Student: Which surface does this antibody Fv cover on its target, a MerR family transcriptional regulator from Desulfovibrionaceae?

The target sequence is: MDMEKRAEAQPPSSSKRLVIAQVIEMTGLEETTVLELISLEWVSPVTTGDGHYLFETRDLYRLNKLSRLCKDLDITPTGGSIIVDLLDRVEKLEARIEEMRKLI

The starting design is: VH: QVQLVQSGAEVKKPGASVKVSCKASGYNVAAFLTHWVRQAPGQGLEWMGRIGRKPSDTKYAPRLQDRVTMTRDTSTSTVYMELSSLRSEDTAVYYCARYFYKSPSYWGQGTTVTVSS VL: DVVMTQSPLSLPVTLGQPASISCKSSQSLLNEDGLTLLNWFQQRPGQSPRRLIYEASKRASGVPDRFSGSGSGTDFTLKISRVEAEDVGVYYCMQTVTDTSTFGQGTRLEIK

The predicted pose of the binder on its target:
Amino acid sequence: MDMEKRAEAQPPSSSKRLVIAQVIEMTGLEETTVLELISLEWVSPVTTGDGHYLFETRDLYRLNKLSRLCKDLDITPTGGSIIVDLLDRVEKLEARIEEMRKLI
Amino acid sequence: QVQLVQSGAEVKKPGASVKVSCKASGYNVAAFLTHWVRQAPGQGLEWMGRIGRKPSDTKYAPRLQDRVTMTRDTSTSTVYMELSSLRSEDTAVYYCARYFYKSPSYWGQGTTVTVSS
Amino acid sequence: DVVMTQSPLSLPVTLGQPASISCKSSQSLLNEDGLTLLNWFQQRPGQSPRRLIYEASKRASGVPDRFSGSGSGTDFTLKISRVEAEDVGVYYCMQTVTDTSTFGQGTRLEIK
Repeated sequence: MDMEKRAEAQPPSSSKRLVIAQVIEMTGLEETTVLELISLEWVSPVTTGDGHYLFETRDLYRLNKLSRLCKDLDITPTGGSIIVDLLDRVEKLEARIEEMRKLI
Repeated sequence: QVQLVQSGAEVKKPGASVKVSCKASGYNVAAFLTHWVRQAPGQGLEWMGRIGRKPSDTKYAPRLQDRVTMTRDTSTSTVYMELSSLRSEDTAVYYCARYFYKSPSYWGQGTTVTVSS
Repeated sequence: DVVMTQSPLSLPVTLGQPASISCKSSQSLLNEDGLTLLNWFQQRPGQSPRRLIYEASKRASGVPDRFSGSGSGTDFTLKISRVEAEDVGVYYCMQTVTDTSTFGQGTRLEIK
């Protein structure tokens, strides 16, 4: 199997979404972890009529961030998902504070 | 082990309603579509509808959409199918199923519903 | 609604011989993401159905390699390379390209 060839053959178009097998390969997350995150509505891929999940770029970005946190901090995906959400909340609050400073 | 276990057989009069349960074990029922398929005696399979993670994932066969309701209780891992205004032609075996991507398909054992006057 | 038409409806086969079942759809089963959403199911006598093939040509886990699917667009075929006694039953194609799935009428496979 040629992993270098596979990587070179994937220039994505913005209209093509990823199936769960590609997400697992690209993030290194376990399938059961990804399915649990979907069930918790932490990530919301599009569902086809026969139950395939189609992930967009934003979903992949969030899942990669989670995967790297779990690996770097040696924590469970549950803990990592909470940290990602808290970091997102901090970022939004900081942006709101900056917006409010412009009004003063 | 993934397993789907359905409620027992029902005998109903025309005009009544039936509610069939499908208890899922071995997986998170909220992460998958659950399908309902029925089979009248000696007949083929008829897809009735599906219930999914979000309300927008729930779809019903057009022939049945005004009489069928599918609901889910995630705390008990149970999916329900309710069919109202029963007619004799609704006599069938009713299956719940999960089929997803490359995984094996999982089916309930079937629930026989008999509608007779 | 997408109409799924199978042929033949009855298929007697000699043990060890190949079998071929056709399924035609009233519209293309290729979706906008490049997936061909055609499934094949098997129902043995007295049992619940089981899925054999997804995405027209891919075997579900645990399905023997004597089962294969082919086809694209509107024309699909399920093949059994060497029929065994346990293959007796009814075979259904089903589309999931639209919001509402539809089955074919079924093909009854019997050993003659």

Tutor: It covers a hairpin from V46 to L54, the neighbouring helix face from E31 to S39, and a patch around R17 and I20. Numbering is sequential along each chain; binder residues carry VH or VL, and all others are the target's. Every structure and every change in binding here is computed, with no measurement to confirm it.

Student: VH F100 rests against G51 and Y53, and VH Y101 against I20, A21 and H52. Can you tell me whether VH F100→V + VH Y101→N damages the interface?

Tutor: Yes, predicted binding suffers, so the start remains the working design. No reliable pose emerges to show new contacts. Losing two CDR-H3 rings probably leaves the hairpin poorly covered, though neither replacement can be blamed alone.

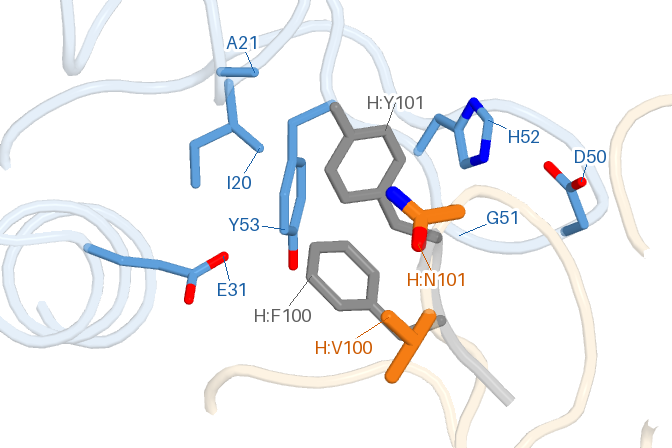
VH F100→V + VH Y101→N is laid onto the earlier pose near I20, H52 and Y53, with old side chains gray, new ones orange and target residues blue. The close-ups each come from a single predicted structure, whose polar contacts are dashed; only those that persist from model to model count as bonds in the text.

Student: VH L33 lies against T47 and G49, while VL E55 touches and hydrogen-bonds to H52. Is binding up, down or flat after VH L33→R + VL E55→V?

Tutor: Down, in the prediction, and the pair is dropped. This pose is also uncertain. Valine cannot make the side-chain hydrogen bond, and arginine brings charge to a packing site, so either could contribute.

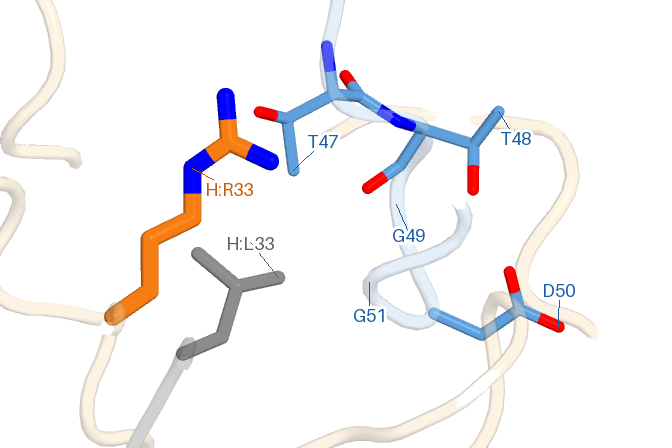
VH L33→R is laid onto the earlier pose beside T47 to G51.

Student: What is the expected outcome of VH F100→Y, at the ring that meets G51 and Y53?

Tutor: Probably improved binding, and this becomes the working design. Tyrosine keeps both contacts and adds a hydrogen bond to E31. The site seems to suit a ring whose polar tip can reach the helix.

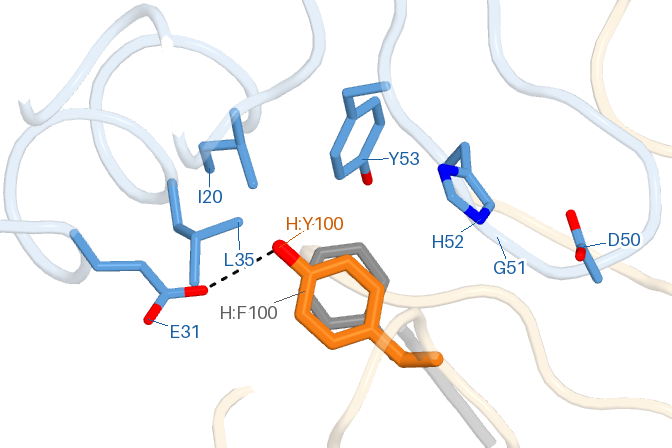
VH F100→Y is shown with E31, G51 and Y53.

Student: Next door, VH Y99 sits against D50. Tell me if VH Y99→L compromises binding.

Tutor: It doesn't; predicted binding strengthens greatly, and the replacement is carried forward. Leucine still meets D50. Around it, VH H35 gains packing with G49, VH F32 with L35 and VH Y100 with E31, while VH Y100 leaves G51 and VH Y101 leaves A21. A smaller side chain may let the hairpin tip settle more comfortably among the loops.

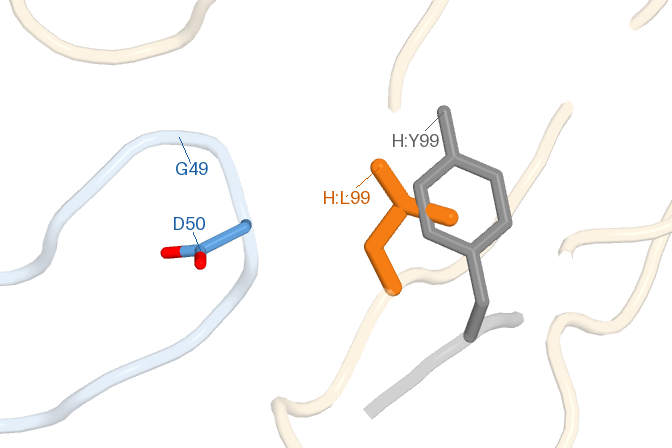
VH Y99→L is shown beside G49 and D50.

Student: In this working design, VH R53 in CDR-H2 hydrogen-bonds to the S39 backbone and lies against E41, forming a salt bridge. Does VH R53→K make the binder stickier?

Tutor: No, it is modelled as about equally sticky, and arginine stays. Lysine makes the same contacts, so they apparently don't require arginine's particular head group.

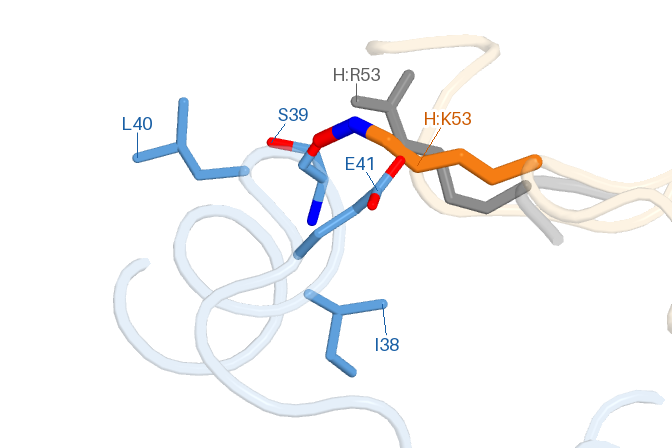
VH R53→K is shown near S39 and E41.

Student: VL N31 in CDR-L1 only grazes L54. Would VL N31→D damage the interface?

Tutor: Yes, binding is predicted to suffer, so asparagine stays. Aspartate has no lasting target contact, and the contacts don't really explain the loss. Another negative charge beside VL E32 and VL D33, which pair with R17, might unsettle the loop.

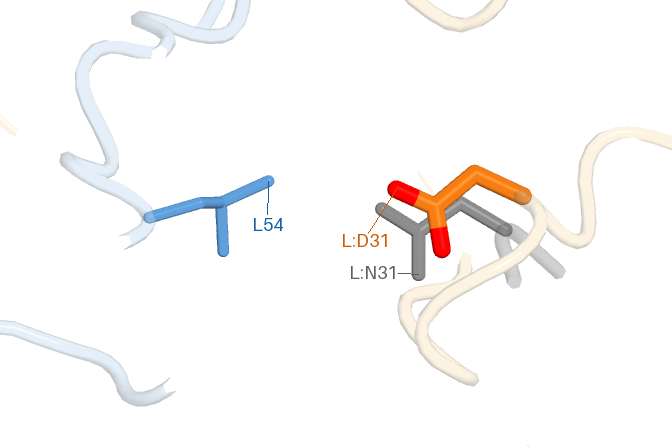
VL N31→D is shown with L54.

Student: VH L33 in CDR-H1 now rests on T47. Up, down or flat after VH L33→H?

Tutor: Down, by the prediction, and it is set aside. Histidine still touches T47, so no lost contact accounts for this. Its small polar ring may fit that surface less well than leucine.

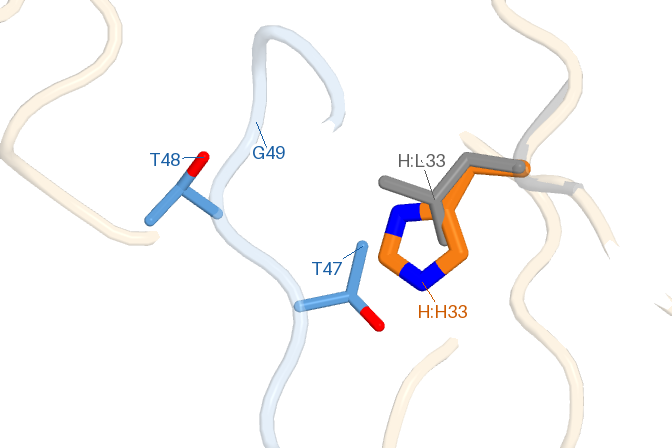
VH L33→H is shown with T47, T48 and G49.

Student: What outcome is expected if that same leucine on T47 undergoes VH L33→Y?

Tutor: Probably unchanged binding, so leucine remains. Tyrosine spreads across T47, T48 and G49 and hydrogen-bonds to the T47 backbone, while VL L35 loses touch with V19. A ring can evidently fit here, and tyrosine's longer reach may offset a cost that histidine cannot.

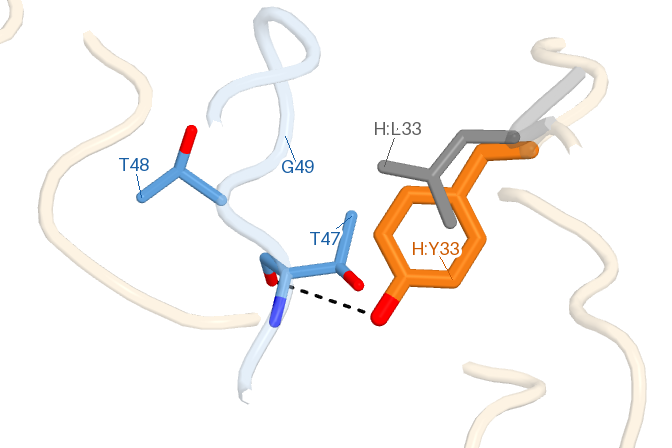
VH L33→Y is shown with T47, T48 and G49.

Student: VL L35 nestles against V19 and H52. Tell me if VL L35→F compromises binding.

Tutor: No, predicted binding is intact, though no better, and the working design stands. Phenylalanine keeps both partners and reaches L54, and VH A30 meets S39. There seems to be room for a larger hydrophobic group, but little reward for it.

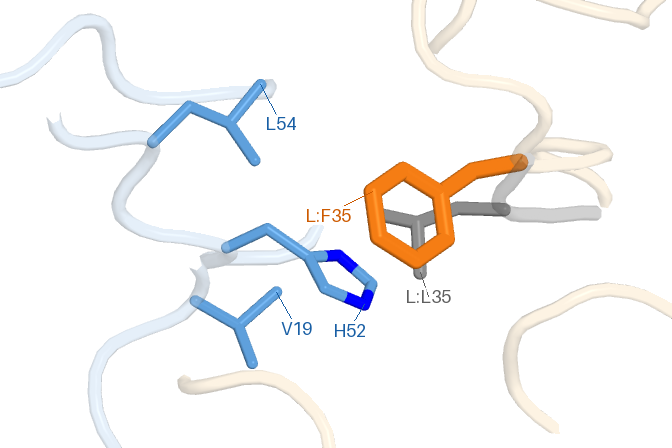
VL L35→F is shown among V19, H52 and L54.

Student: VL E55 in CDR-L2 touches H52 and hydrogen-bonds to it. Does VL E55→Y make the binder stickier?

Tutor: No, it is predicted to be far less sticky, and glutamate stays. Tyrosine keeps both kinds of contact with H52, but VH Y101 loses its backbone hydrogen bond with D50, VH H35 leaves G49 and VL L35 leaves V19. New packing of VH L33 on G51 and VH Y101 on A21 doesn't compensate. The bulky ring probably disturbs how the hairpin sits, and losing the charge may matter too.

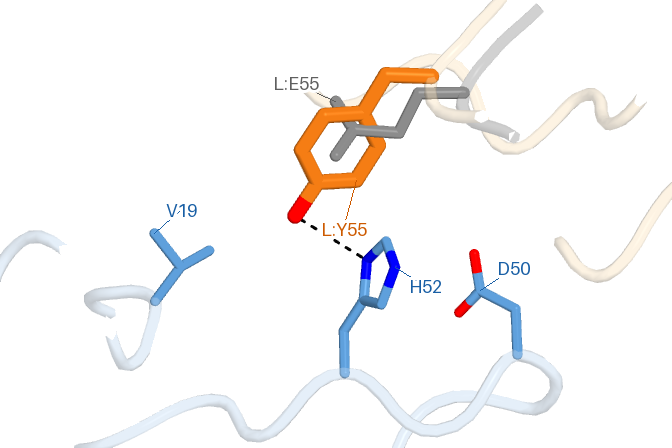
VL E55→Y is shown with V19, D50 and H52.

Student: VH F32 leans on the target's L35, and VH R53 holds S39 and E41. Would VH F32→K + VH R53→N damage the interface?

Tutor: Yes, computed binding suffers, and neither is kept. Lysine only brushes L35 and Y53, while asparagine bonds to the I38 backbone and lacks the salt bridge. VH A31 picks up L35, and VL L35 loses V19. Poorer hydrophobic cover of the helix is a plausible cause, but the two effects can't be separated.

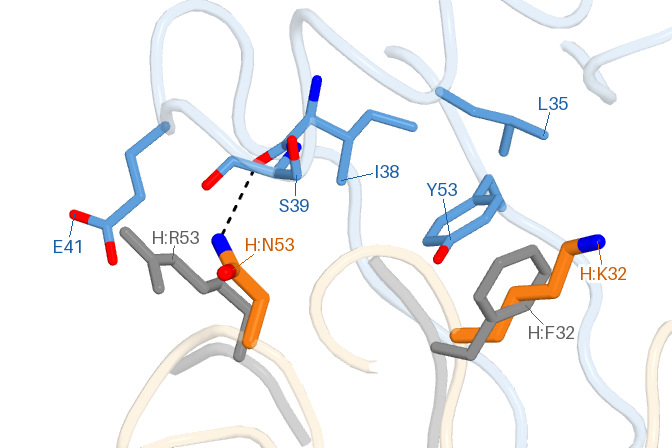
VH F32→K + VH R53→N is shown with L35, I38, E41 and Y53.

Student: What about VH R53→P + VH S103→K? The arginine engages S39 and E41, and the serine has no stable target partner. What is the expected outcome?

Tutor: Probably improved binding, and both enter the working design. Proline sits against I38, and lysine lightly touches E31. VH D57 now packs and hydrogen-bonds with T47, and VH A31 meets L35, although VL L35 loses V19. Proline may shape CDR-H2 for a closer fit, and lysine may complement the acidic E31, but the credit belongs to the pair.

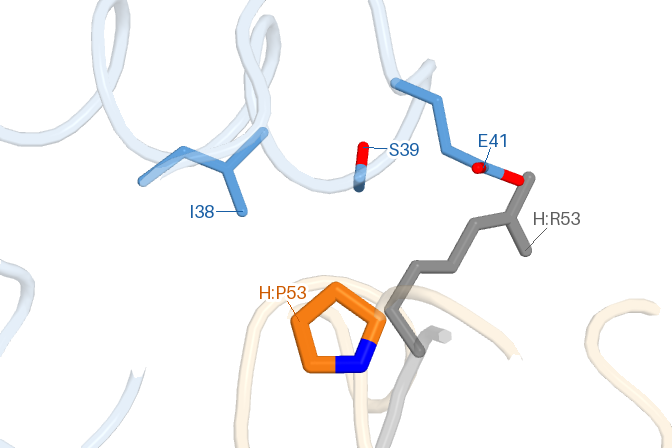
VH R53→P is shown with I38, S39 and E41.

Student: VH F32 covers L35, and VH L33 covers T47 and G49. Up, down or flat after VH F32→P + VH L33→Y?

Tutor: Sharply down in the prediction, so the pair is dropped. The binder shifts, putting proline on T47 and tyrosine on T48 and G49. VH N28 loses its hydrogen bond to S39, and VH A31 loses both L35 and its backbone bond to Y53. Instead, VH Y101 reaches E31 and Y53, and VH K102 forms a salt bridge with E31. Proline is the likelier culprit, since the tyrosine is tolerated in an earlier design.

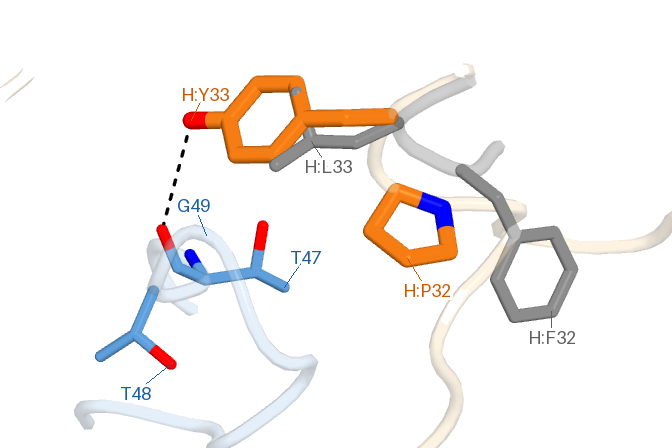
VH F32→P + VH L33→Y is shown near T47, T48 and G49, with the old binder laid onto the new pose.

Student: VL L35 now rests just on H52. Does VL L35→E make the binder stickier?

Tutor: No, it is modelled as much less sticky, and leucine stays. Glutamate hydrogen-bonds to H52, but VH L33 and VH H35 both lose hold of G49. Contacts appear from VH L33 to G51, VH P53 to Y53 and VH K54 to T47. As phenylalanine is tolerated here, the likely cost is placing a charge in a hydrophobic contact, at a histidine already served by VL E55.

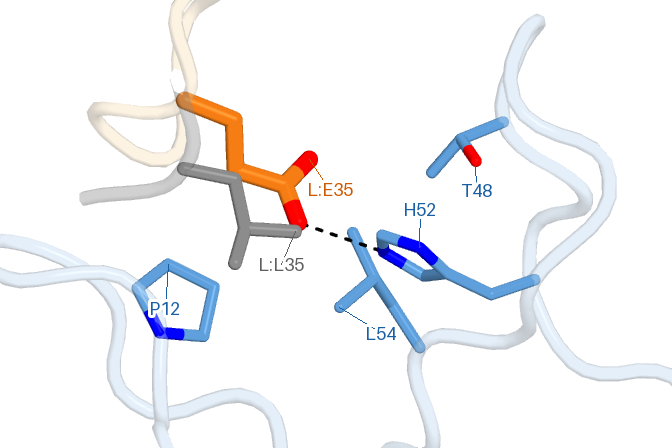
VL L35→E is shown with T48, H52 and L54.

Student: Would VH F32→P alone, replacing the ring on the target's L35, damage the interface?

Tutor: Yes, predicted binding suffers badly, and phenylalanine stays. Proline finds no steady partner. VH N28 loses its bond to S39, VH P53 leaves I38 and VH D57 stops packing on T47, though VL L35 regains V19. This replacement is thus enough for a large loss, probably because it both removes the ring and distorts CDR-H1.

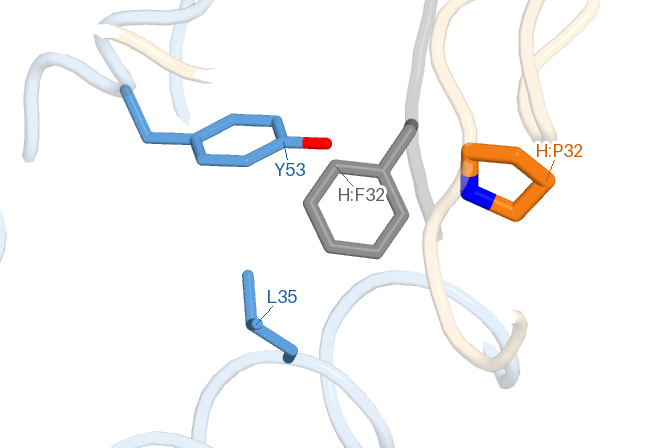
VH F32→P is shown with the target's L35 and Y53.

Student: VH R50 in CDR-H2 skims T47, T48 and G49. What is the expected outcome of VH R50→L?

Tutor: Probably unchanged binding, and it isn't adopted. Leucine makes only a glancing contact with G49, suggesting that this arginine's charge contributes little.

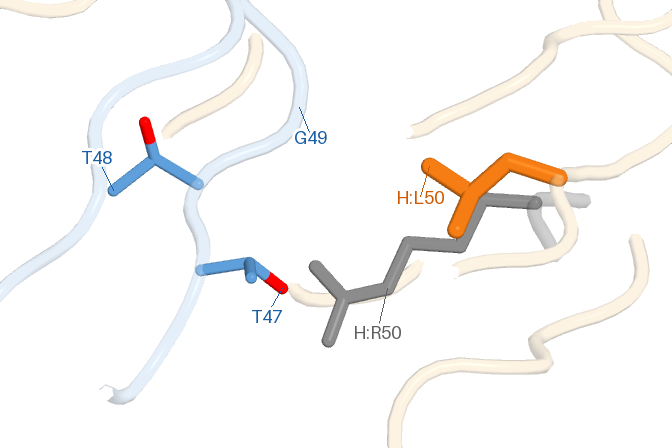
VH R50→L is shown with T47, T48 and G49.

Student: Which design comes out best overall?

Tutor: The one carrying VH R53→P + VH Y99→L + VH F100→Y + VH S103→K. It is predicted to bind far better than the start, with a confidently modelled interface.

Its sequence is: VH: QVQLVQSGAEVKKPGASVKVSCKASGYNVAAFLTHWVRQAPGQGLEWMGRIGPKPSDTKYAPRLQDRVTMTRDTSTSTVYMELSSLRSEDTAVYYCARLYYKKPSYWGQGTTVTVSS VL: DVVMTQSPLSLPVTLGQPASISCKSSQSLLNEDGLTLLNWFQQRPGQSPRRLIYEASKRASGVPDRFSGSGSGTDFTLKISRVEAEDVGVYYCMQTVTDTSTFGQGTRLEIK

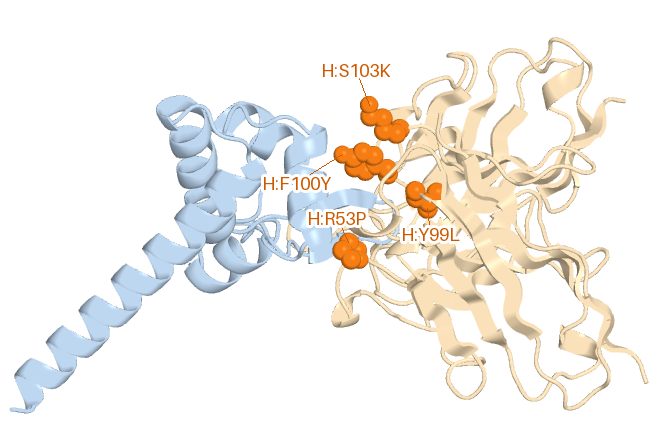
The whole final complex is shown with the target pale blue, the binder pale orange and side chains that differ from the start as orange spheres.

Student: So what does this target want from a binder?

Tutor: The predictions favor a close fit around the hairpin tip at G49 and D50: leucine rather than tyrosine at VH 99, supported by VH H35, the VH Y101 backbone and VL T96. Leucine or tyrosine at VH 33 suits T47. H52 is best met by VL E55 and a hydrophobic side chain at VL 35, while VL E32 and VL D33 pair with R17.

On the helix, they favor VH Y100 bonding to E31 and VH F32 covering L35, with VH N28 reaching S39. VH P53 against I38 is favored together with VH K103.

They argue against proline at VH 32, histidine at VH 33, tyrosine at VL 55, added acids at VL 31 or VL 35, and removing the rings at VH 100 and VH 101 together. A new hydrogen bond seems to be worth little if it comes at the cost of the grip on the hairpin or helix.